The target was an acyl carrier protein from Streptosporangiales.

Target sequence: MSDEEIMTLVRERCASILKVDPSRVTEDARLREDLEADSLDLAELHVVLEEEWGTMPREALADVRTVGDVVARARELVAERTG

Starting minibinder sequence: SAEELVAMIVGRARPLVGELLPELQAIFDPENTALTDGDYWAGIYDVFQEIQSRALGDDAGKVSPESRAKIRKAIKDMVREVRRKTRAAVAARN

All structures and effects on binding described here were computed predictions, not laboratory measurements.

## Round 1: Phe48 to asparagine

The first edit put asparagine in place of the binder's Phe48, whose ring lay on helix 2 against the target's Glu44. The bottom line was far poorer predicted binding than for the starting design, which remained the running best. The variant could not be placed reliably on the target, so its contacts were unknown. The starting interface may have depended on the ring's broad nonpolar surface.

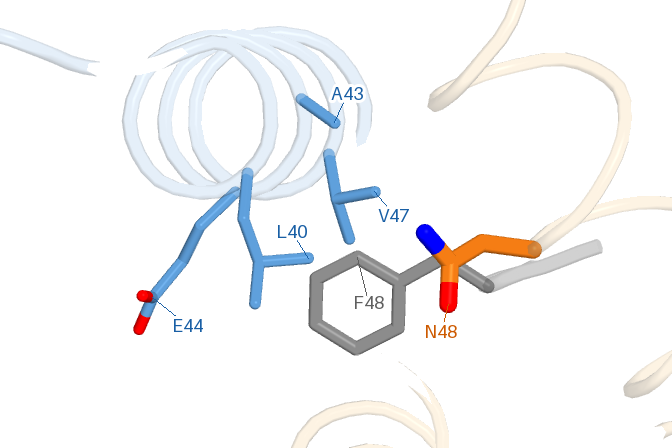
Asparagine (orange) in place of the binder's Phe48 (gray), with target residues Leu40, Ala43, Glu44 and Val47 in blue. Each close-up shows one of several predicted models, with close polar atoms joined by dashes; some don't hold up in repeat predictions, and the text doesn't count them.

## Round 2: Phe48 to isoleucine

Isoleucine was tried in place of the binder's Phe48, again removing the ring beside the target's Glu44. This variant was predicted to bind less tightly than the running best and was dropped. No trustworthy arrangement of the complex emerged. The loss was milder than with asparagine, suggesting that a hydrophobic side chain replaced part of what the ring supplied.

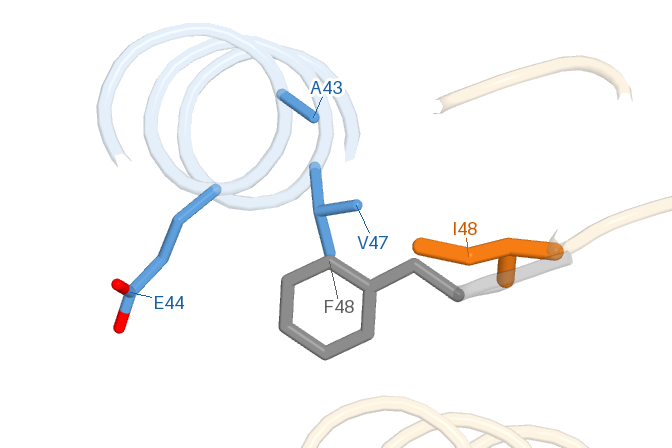
Isoleucine in place of the binder's Phe48, with target residues Ala43, Glu44 and Val47.

## Round 3: Phe48 to glutamine

Glutamine went in place of the same binder residue, Phe48, next to the target's Glu44. The edit greatly weakened modelled binding and was not kept. The binder's position was again uncertain, but a longer amide apparently served no better than a short one in this version of the interface.

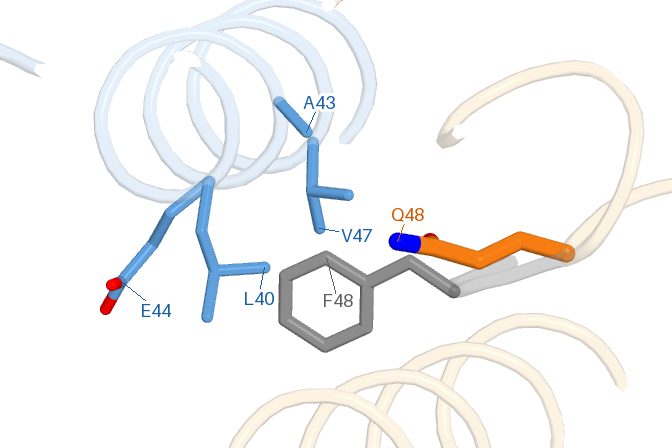
Glutamine in place of the binder's Phe48, with target residues Leu40, Ala43, Glu44 and Val47.

## Round 4: Asp46 to glutamine

Glutamine was put in place of the binder's Asp46, a helix 2 residue that rested against the target's Arg58 and formed a salt bridge with it. This seemed to leave predicted affinity where it was, and the running best stood. The neutral Gln46 only grazed that arginine, so the charge pair had probably contributed little, as often happens when water competes for both partners.

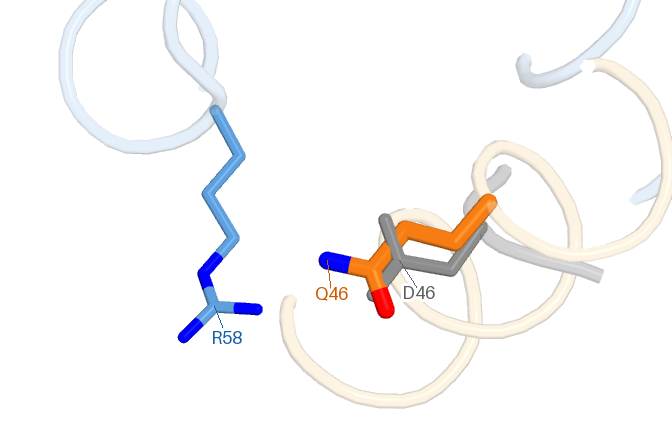
Glutamine in place of the binder's Asp46, with the target's Arg58.

## Round 5: Ile44 to serine

This round put serine in place of the binder's Ile44, which leaned from helix 2 onto the target's Ser39 and Leu40. With this edit, the modelled complex seemed about as tightly bound, and isoleucine stayed.

Ser44 touched and hydrogen-bonded to the target's Ser39 but no longer reached Leu40. The binder's Asp37 gained a salt bridge to the target's Arg32, while binder residues Tyr40 and Gln49 lost their contacts. The gains and losses may have cancelled.

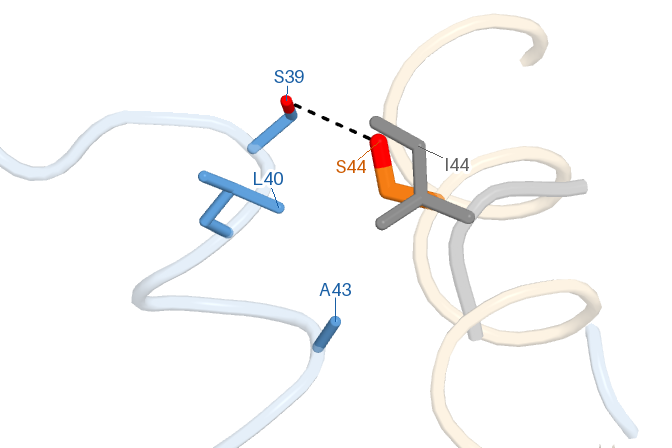
Serine in place of the binder's Ile44, with target residues Ser39, Leu40 and Ala43.

## Round 6: Arg72 to histidine

On binder helix 3, histidine went in place of Arg72, which had touched the target's Glu44 and Val48 and formed salt bridges with its Glu44 and Glu51. The upshot was poorer predicted binding, so arginine was retained. The complex was too uncertain to show new contacts. Histidine, being shorter and mostly uncharged, probably could not span the two acids.

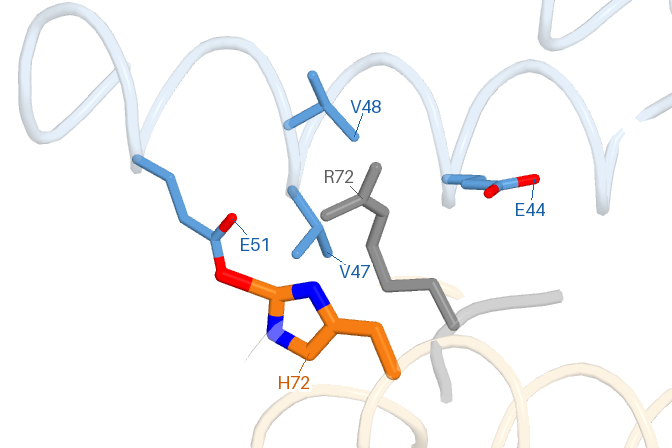
Histidine in place of the binder's Arg72, with target residues Glu44, Val47, Val48 and Glu51.

## Round 7: Lys76 to phenylalanine

Phenylalanine was tried in place of Lys76 on binder helix 3. The lysine had lain along the target's Leu40 and Glu44, formed salt bridges with its Asp41 and Glu44, and hydrogen-bonded to its Ile17 backbone. The variant was predicted to bind far more tightly and became the running best.

Phe76 covered the target's Leu40, Ala43, Glu44 and Val47. Elsewhere, the binder's Asp37 met the target's Arg32 and made a backbone hydrogen bond with its Ser39. The binder's Trp41 gained a hydrogen bond to the target's His46, while the binder's Arg80 lost its bridge to the target's Asp38. Burying a largely nonpolar helix face under a ring was probably worth more than the lysine's polar bonds.

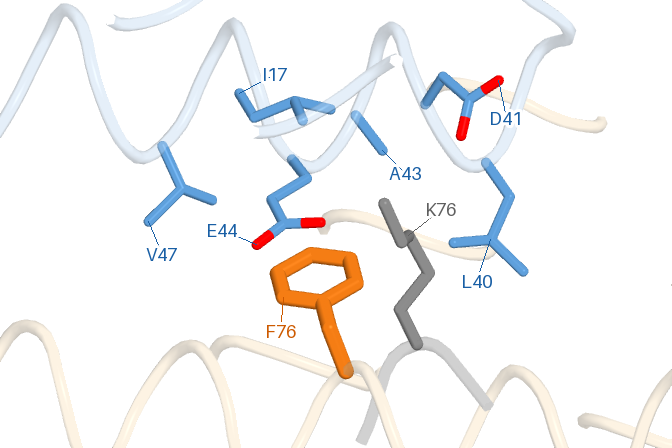
Phenylalanine in place of the binder's Lys76, with target residues Ile17, Leu40, Asp41, Ala43, Glu44 and Val47.

## Round 8: Trp41 to tyrosine

Tyrosine went in place of Trp41 on binder helix 2, where the indole touched the target's Leu42, Ala43, His46 and Leu61 and hydrogen-bonded to the histidine. The edit left computed binding essentially as it was and was not carried forward. Tyr41 preserved those interactions, reached the target's Glu59 and Ala62, and hydrogen-bonded to its Leu61 backbone. Either aromatic residue with a polar group appeared to suit this site.

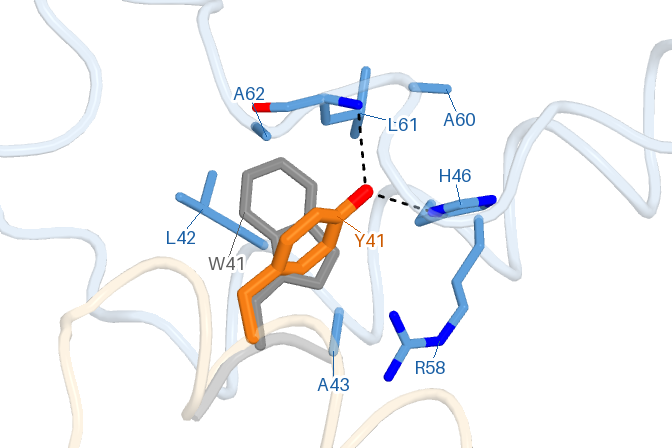
Tyrosine in place of the binder's Trp41, with target residues including Leu42, Ala43, His46, Leu61 and Ala62.

## Round 9: Phe76 to histidine

Histidine was put in place of the binder's Phe76, the ring over the target's Leu40, Ala43, Glu44 and Val47. This appeared to leave predicted affinity much lower, and phenylalanine stayed. His76 touched the target's Leu40 and hydrogen-bonded to its Glu44 but lost Ala43 and Val47. Added contacts from the binder's Phe48 did not compensate. The patch seemed to need a larger, more hydrophobic ring than histidine offered.

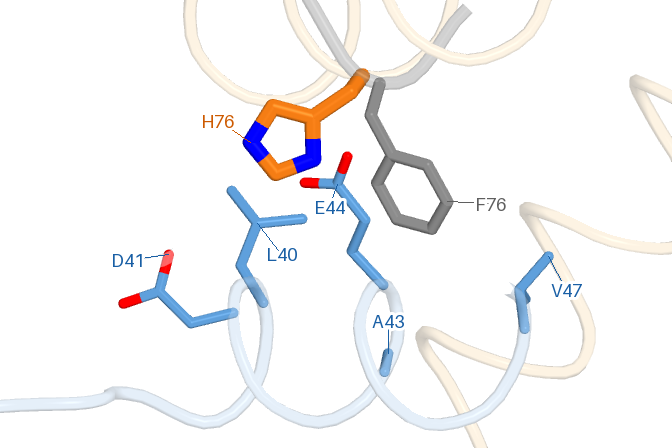
Histidine in place of the binder's Phe76, with target residues Leu40, Asp41, Ala43, Glu44 and Val47.

## Round 10: Ala42 to aspartate

Aspartate was tried in place of the binder's Ala42, a helix 2 residue touching the target's Arg58. With aspartate, the predicted complex looked about as tightly bound, so the running best was unchanged. Asp42 kept the contact and added a salt bridge. As in round 4, pairing a charge with this arginine seemed to matter little.

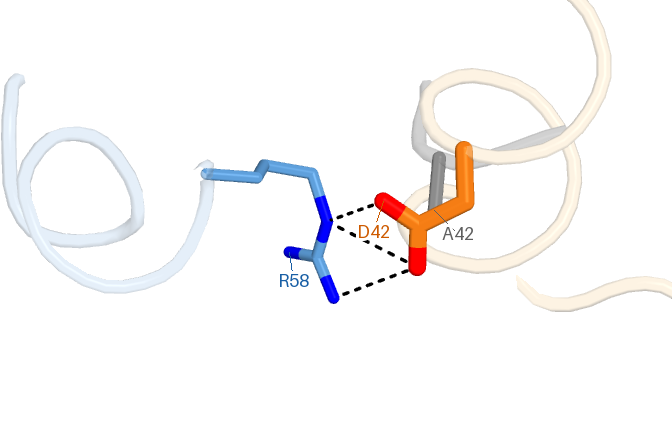
Aspartate in place of the binder's Ala42, with the target's Arg58.

## Round 11: Tyr40 to phenylalanine

Phenylalanine went in place of Tyr40 on binder helix 2, which only brushed the target's Ser39. On balance, predicted binding was unaffected, and the edit was set aside. Phe40 made the same marginal contact, and the binder's Asp46 paired with the target's Arg58. The tyrosine hydroxyl was apparently dispensable.

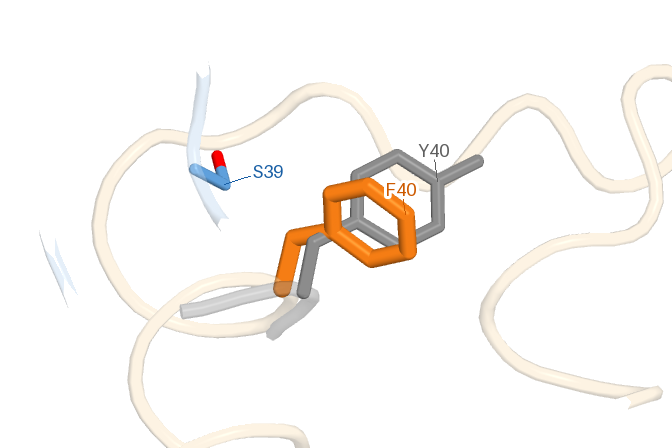
Phenylalanine in place of the binder's Tyr40, with the target's Ser39.

## Round 12: Phe48 to valine

Valine was put in place of the binder's Phe48, which in the running best rested on the target's Val47. The valine variant was computed to bind less tightly and was discarded. Val48 had no consistent partner, and hydrogen bonds from the binder's Asp37 and Trp41 disappeared, although salt bridges formed elsewhere. A short, branched side chain, less suited to a helix, may have altered how helix 2 sat on the target.

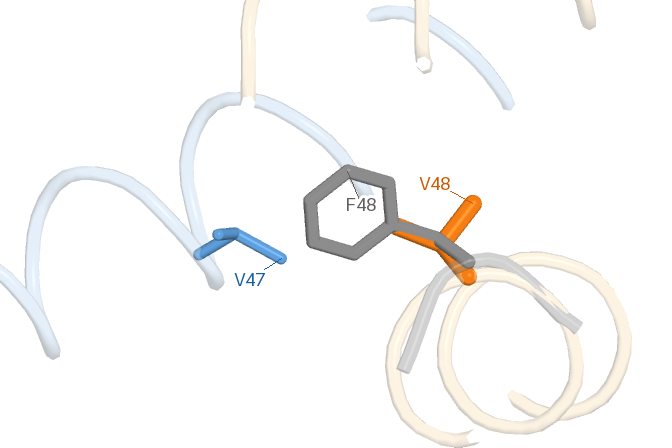
Valine in place of the binder's Phe48, with the target's Val47.

## Round 13: Pro15 to glutamate

On binder helix 1, glutamate went in place of Pro15, which made no lasting contact with the target. The edit weakened predicted binding, and proline was retained. Glu15 also stayed clear of the target, yet the binder's Asp37 and Trp41 lost their hydrogen bonds to the target's Ser39 and His46. An indirect effect on the binder's shape was possible, but local contacts offered no explanation.

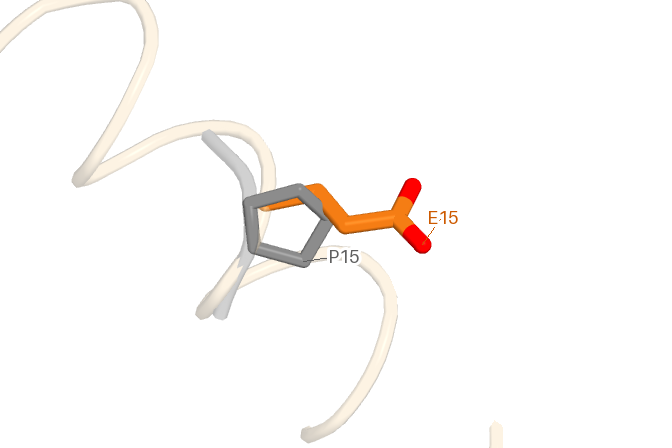
Glutamate in place of the binder's Pro15, with no target residue near enough to draw.

## Round 14: Tyr40 to arginine

Arginine was tried in place of the binder's Tyr40, still in glancing contact with the target's Ser39. This seemed to leave predicted affinity higher, and the variant, carrying both Arg40 and Phe76, became the running best. Arg40 likewise only skimmed that serine, so direct contacts did not explain the gain. Longer-range attraction to the acidic target was one possibility, consistent with neutral phenylalanine having made no difference.

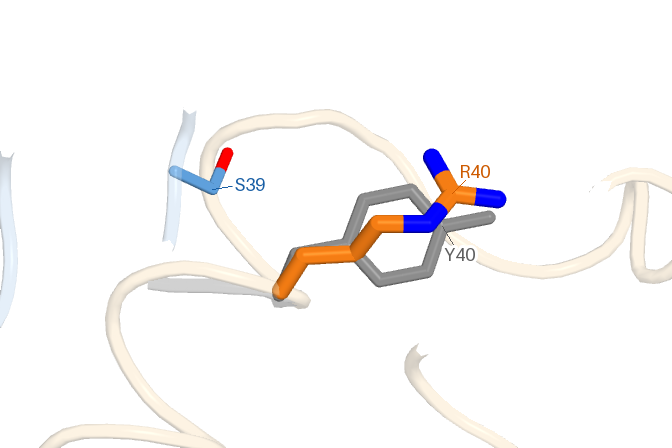
Arginine in place of the binder's Tyr40, with the target's Ser39.

## Round 15: Arg80 to proline

Proline went in place of Arg80 on binder helix 3, which lay against the target's Leu40 and formed salt bridges with its Asp41 and Glu44. With proline, the modelled complex seemed far more loosely bound, and the edit was rejected. Pro80 still touched the leucine but made neither bridge. Proline also lacks the backbone hydrogen that a helix uses for bonding, so lost charge and helix distortion could both have contributed.

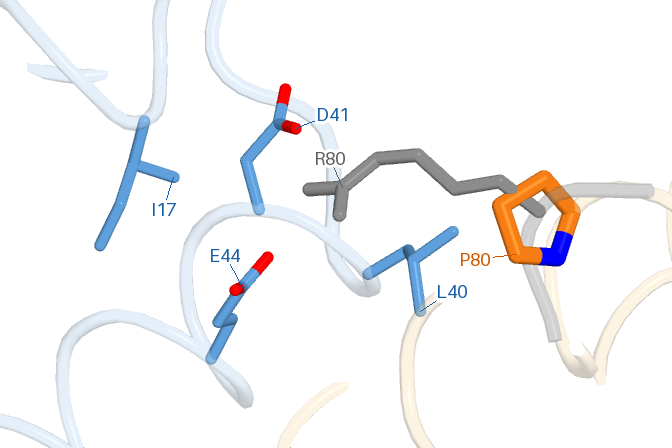
Proline in place of the binder's Arg80, with target residues Ile17, Leu40, Asp41 and Glu44.

## Round 16: Val79 to phenylalanine

Phenylalanine was put in place of the binder's Val79, a helix 3 residue touching the target's Leu40. The net result was little change in predicted binding, and valine stayed. Phe79 met the same leucine, while the binder's Arg72 settled against the target's Glu44. There appeared to be room for a ring, but no new partner for it.

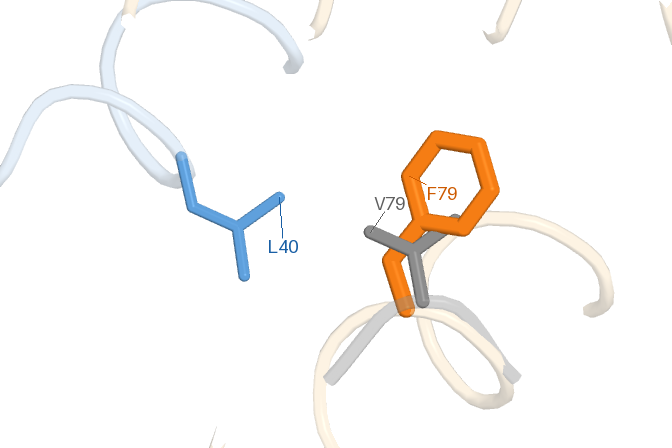
Phenylalanine in place of the binder's Val79, with the target's Leu40.

## Round 17: Phe48 to glutamine

Glutamine was again tried in place of the binder's Phe48, now lying against the target's Val47. The variant was predicted to bind about as tightly as the running best and was not adopted. Gln48 scarcely reached that valine. The same edit had been very costly in round 3, before the binder carried Phe76 and Arg40. Those residues may have made the interface less reliant on Phe48, though their roles in this were not separated.

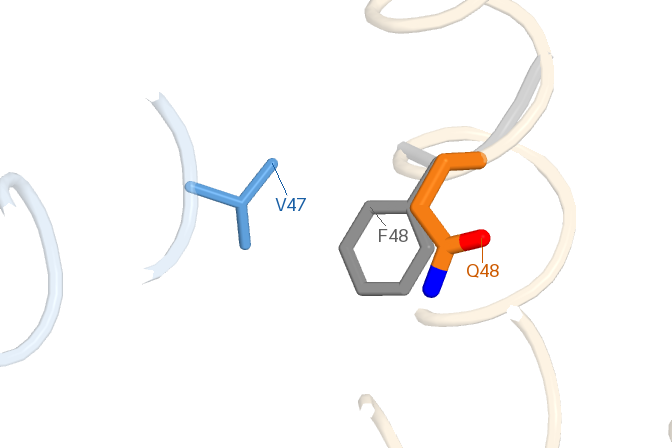
Glutamine in place of the binder's Phe48, with the target's Val47.

## Round 18: Arg83 to isoleucine

Isoleucine went in place of Arg83 on binder helix 3, which formed a salt bridge with the target's loop residue Asp38 and touched its Leu40. The edit sharply weakened computed binding, so arginine remained. Ile83 held no stable contact with the target. The position probably needed both reach and positive charge, and isoleucine supplied neither.

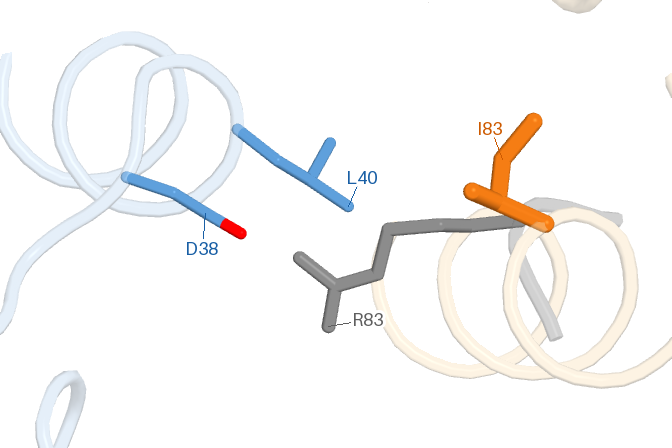
Isoleucine in place of the binder's Arg83, with target residues Asp38 and Leu40.

## Round 19: Asp37 to glutamate

Glutamate was put in place of Asp37 on binder helix 2, which lay against the target's Arg32 in a salt bridge and made a backbone hydrogen bond with its Ser39. Predicted affinity seemed to stay where it was, and aspartate was kept. Glu37 preserved both polar links and added another hydrogen bond to the serine, suggesting that either acid could serve.

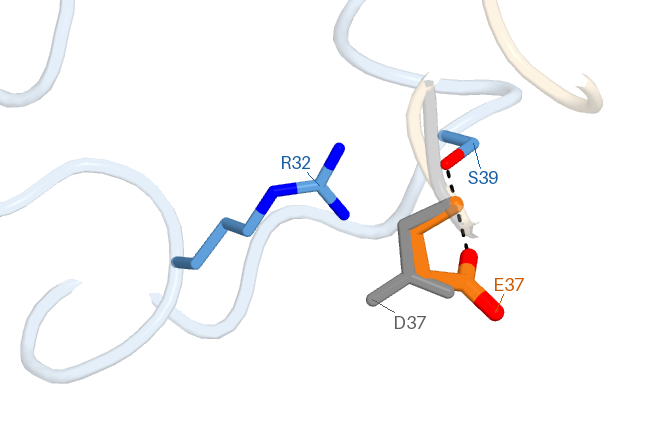
Glutamate in place of the binder's Asp37, with target residues Arg32 and Ser39.

## The overall best design

The best design carried phenylalanine in place of Lys76 and arginine in place of Tyr40. It was predicted to bind far better than the start, with a confidently modelled interface.

Final sequence: SAEELVAMIVGRARPLVGELLPELQAIFDPENTALTDGDRWAGIYDVFQEIQSRALGDDAGKVSPESRAKIRKAIFDMVREVRRKTRAAVAARN

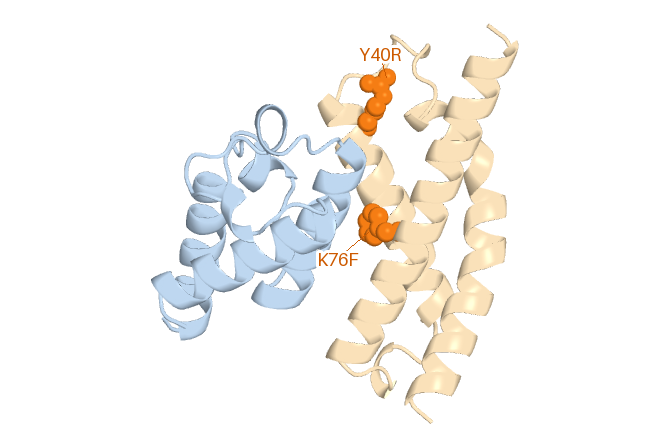
The whole final complex, with the target pale blue, the binder pale orange and side chains that differ from the start as orange spheres.

## What the target wanted

The predictions favored a hydrophobic center flanked by positive charge. On binder helix 3, that meant phenylalanine at 76 over the target's Leu40, Ala43 and Val47, with arginines at 72, 80 and 83 reaching the target's Asp38, Asp41, Glu44 and Glu51. On binder helix 2, tryptophan or tyrosine served at 41 and either acid at 37, while arginine was preferred at 40 for uncertain reasons. Phenylalanine was the safest choice at 48, although the best design tolerated glutamine.

The predictions disfavored lysine or histidine at binder position 76, shorter uncharged replacements for those helix 3 arginines, and glutamate in place of Pro15. Extra bulk at binder position 79 and added charge pairing with the target's Arg58 brought no predicted benefit.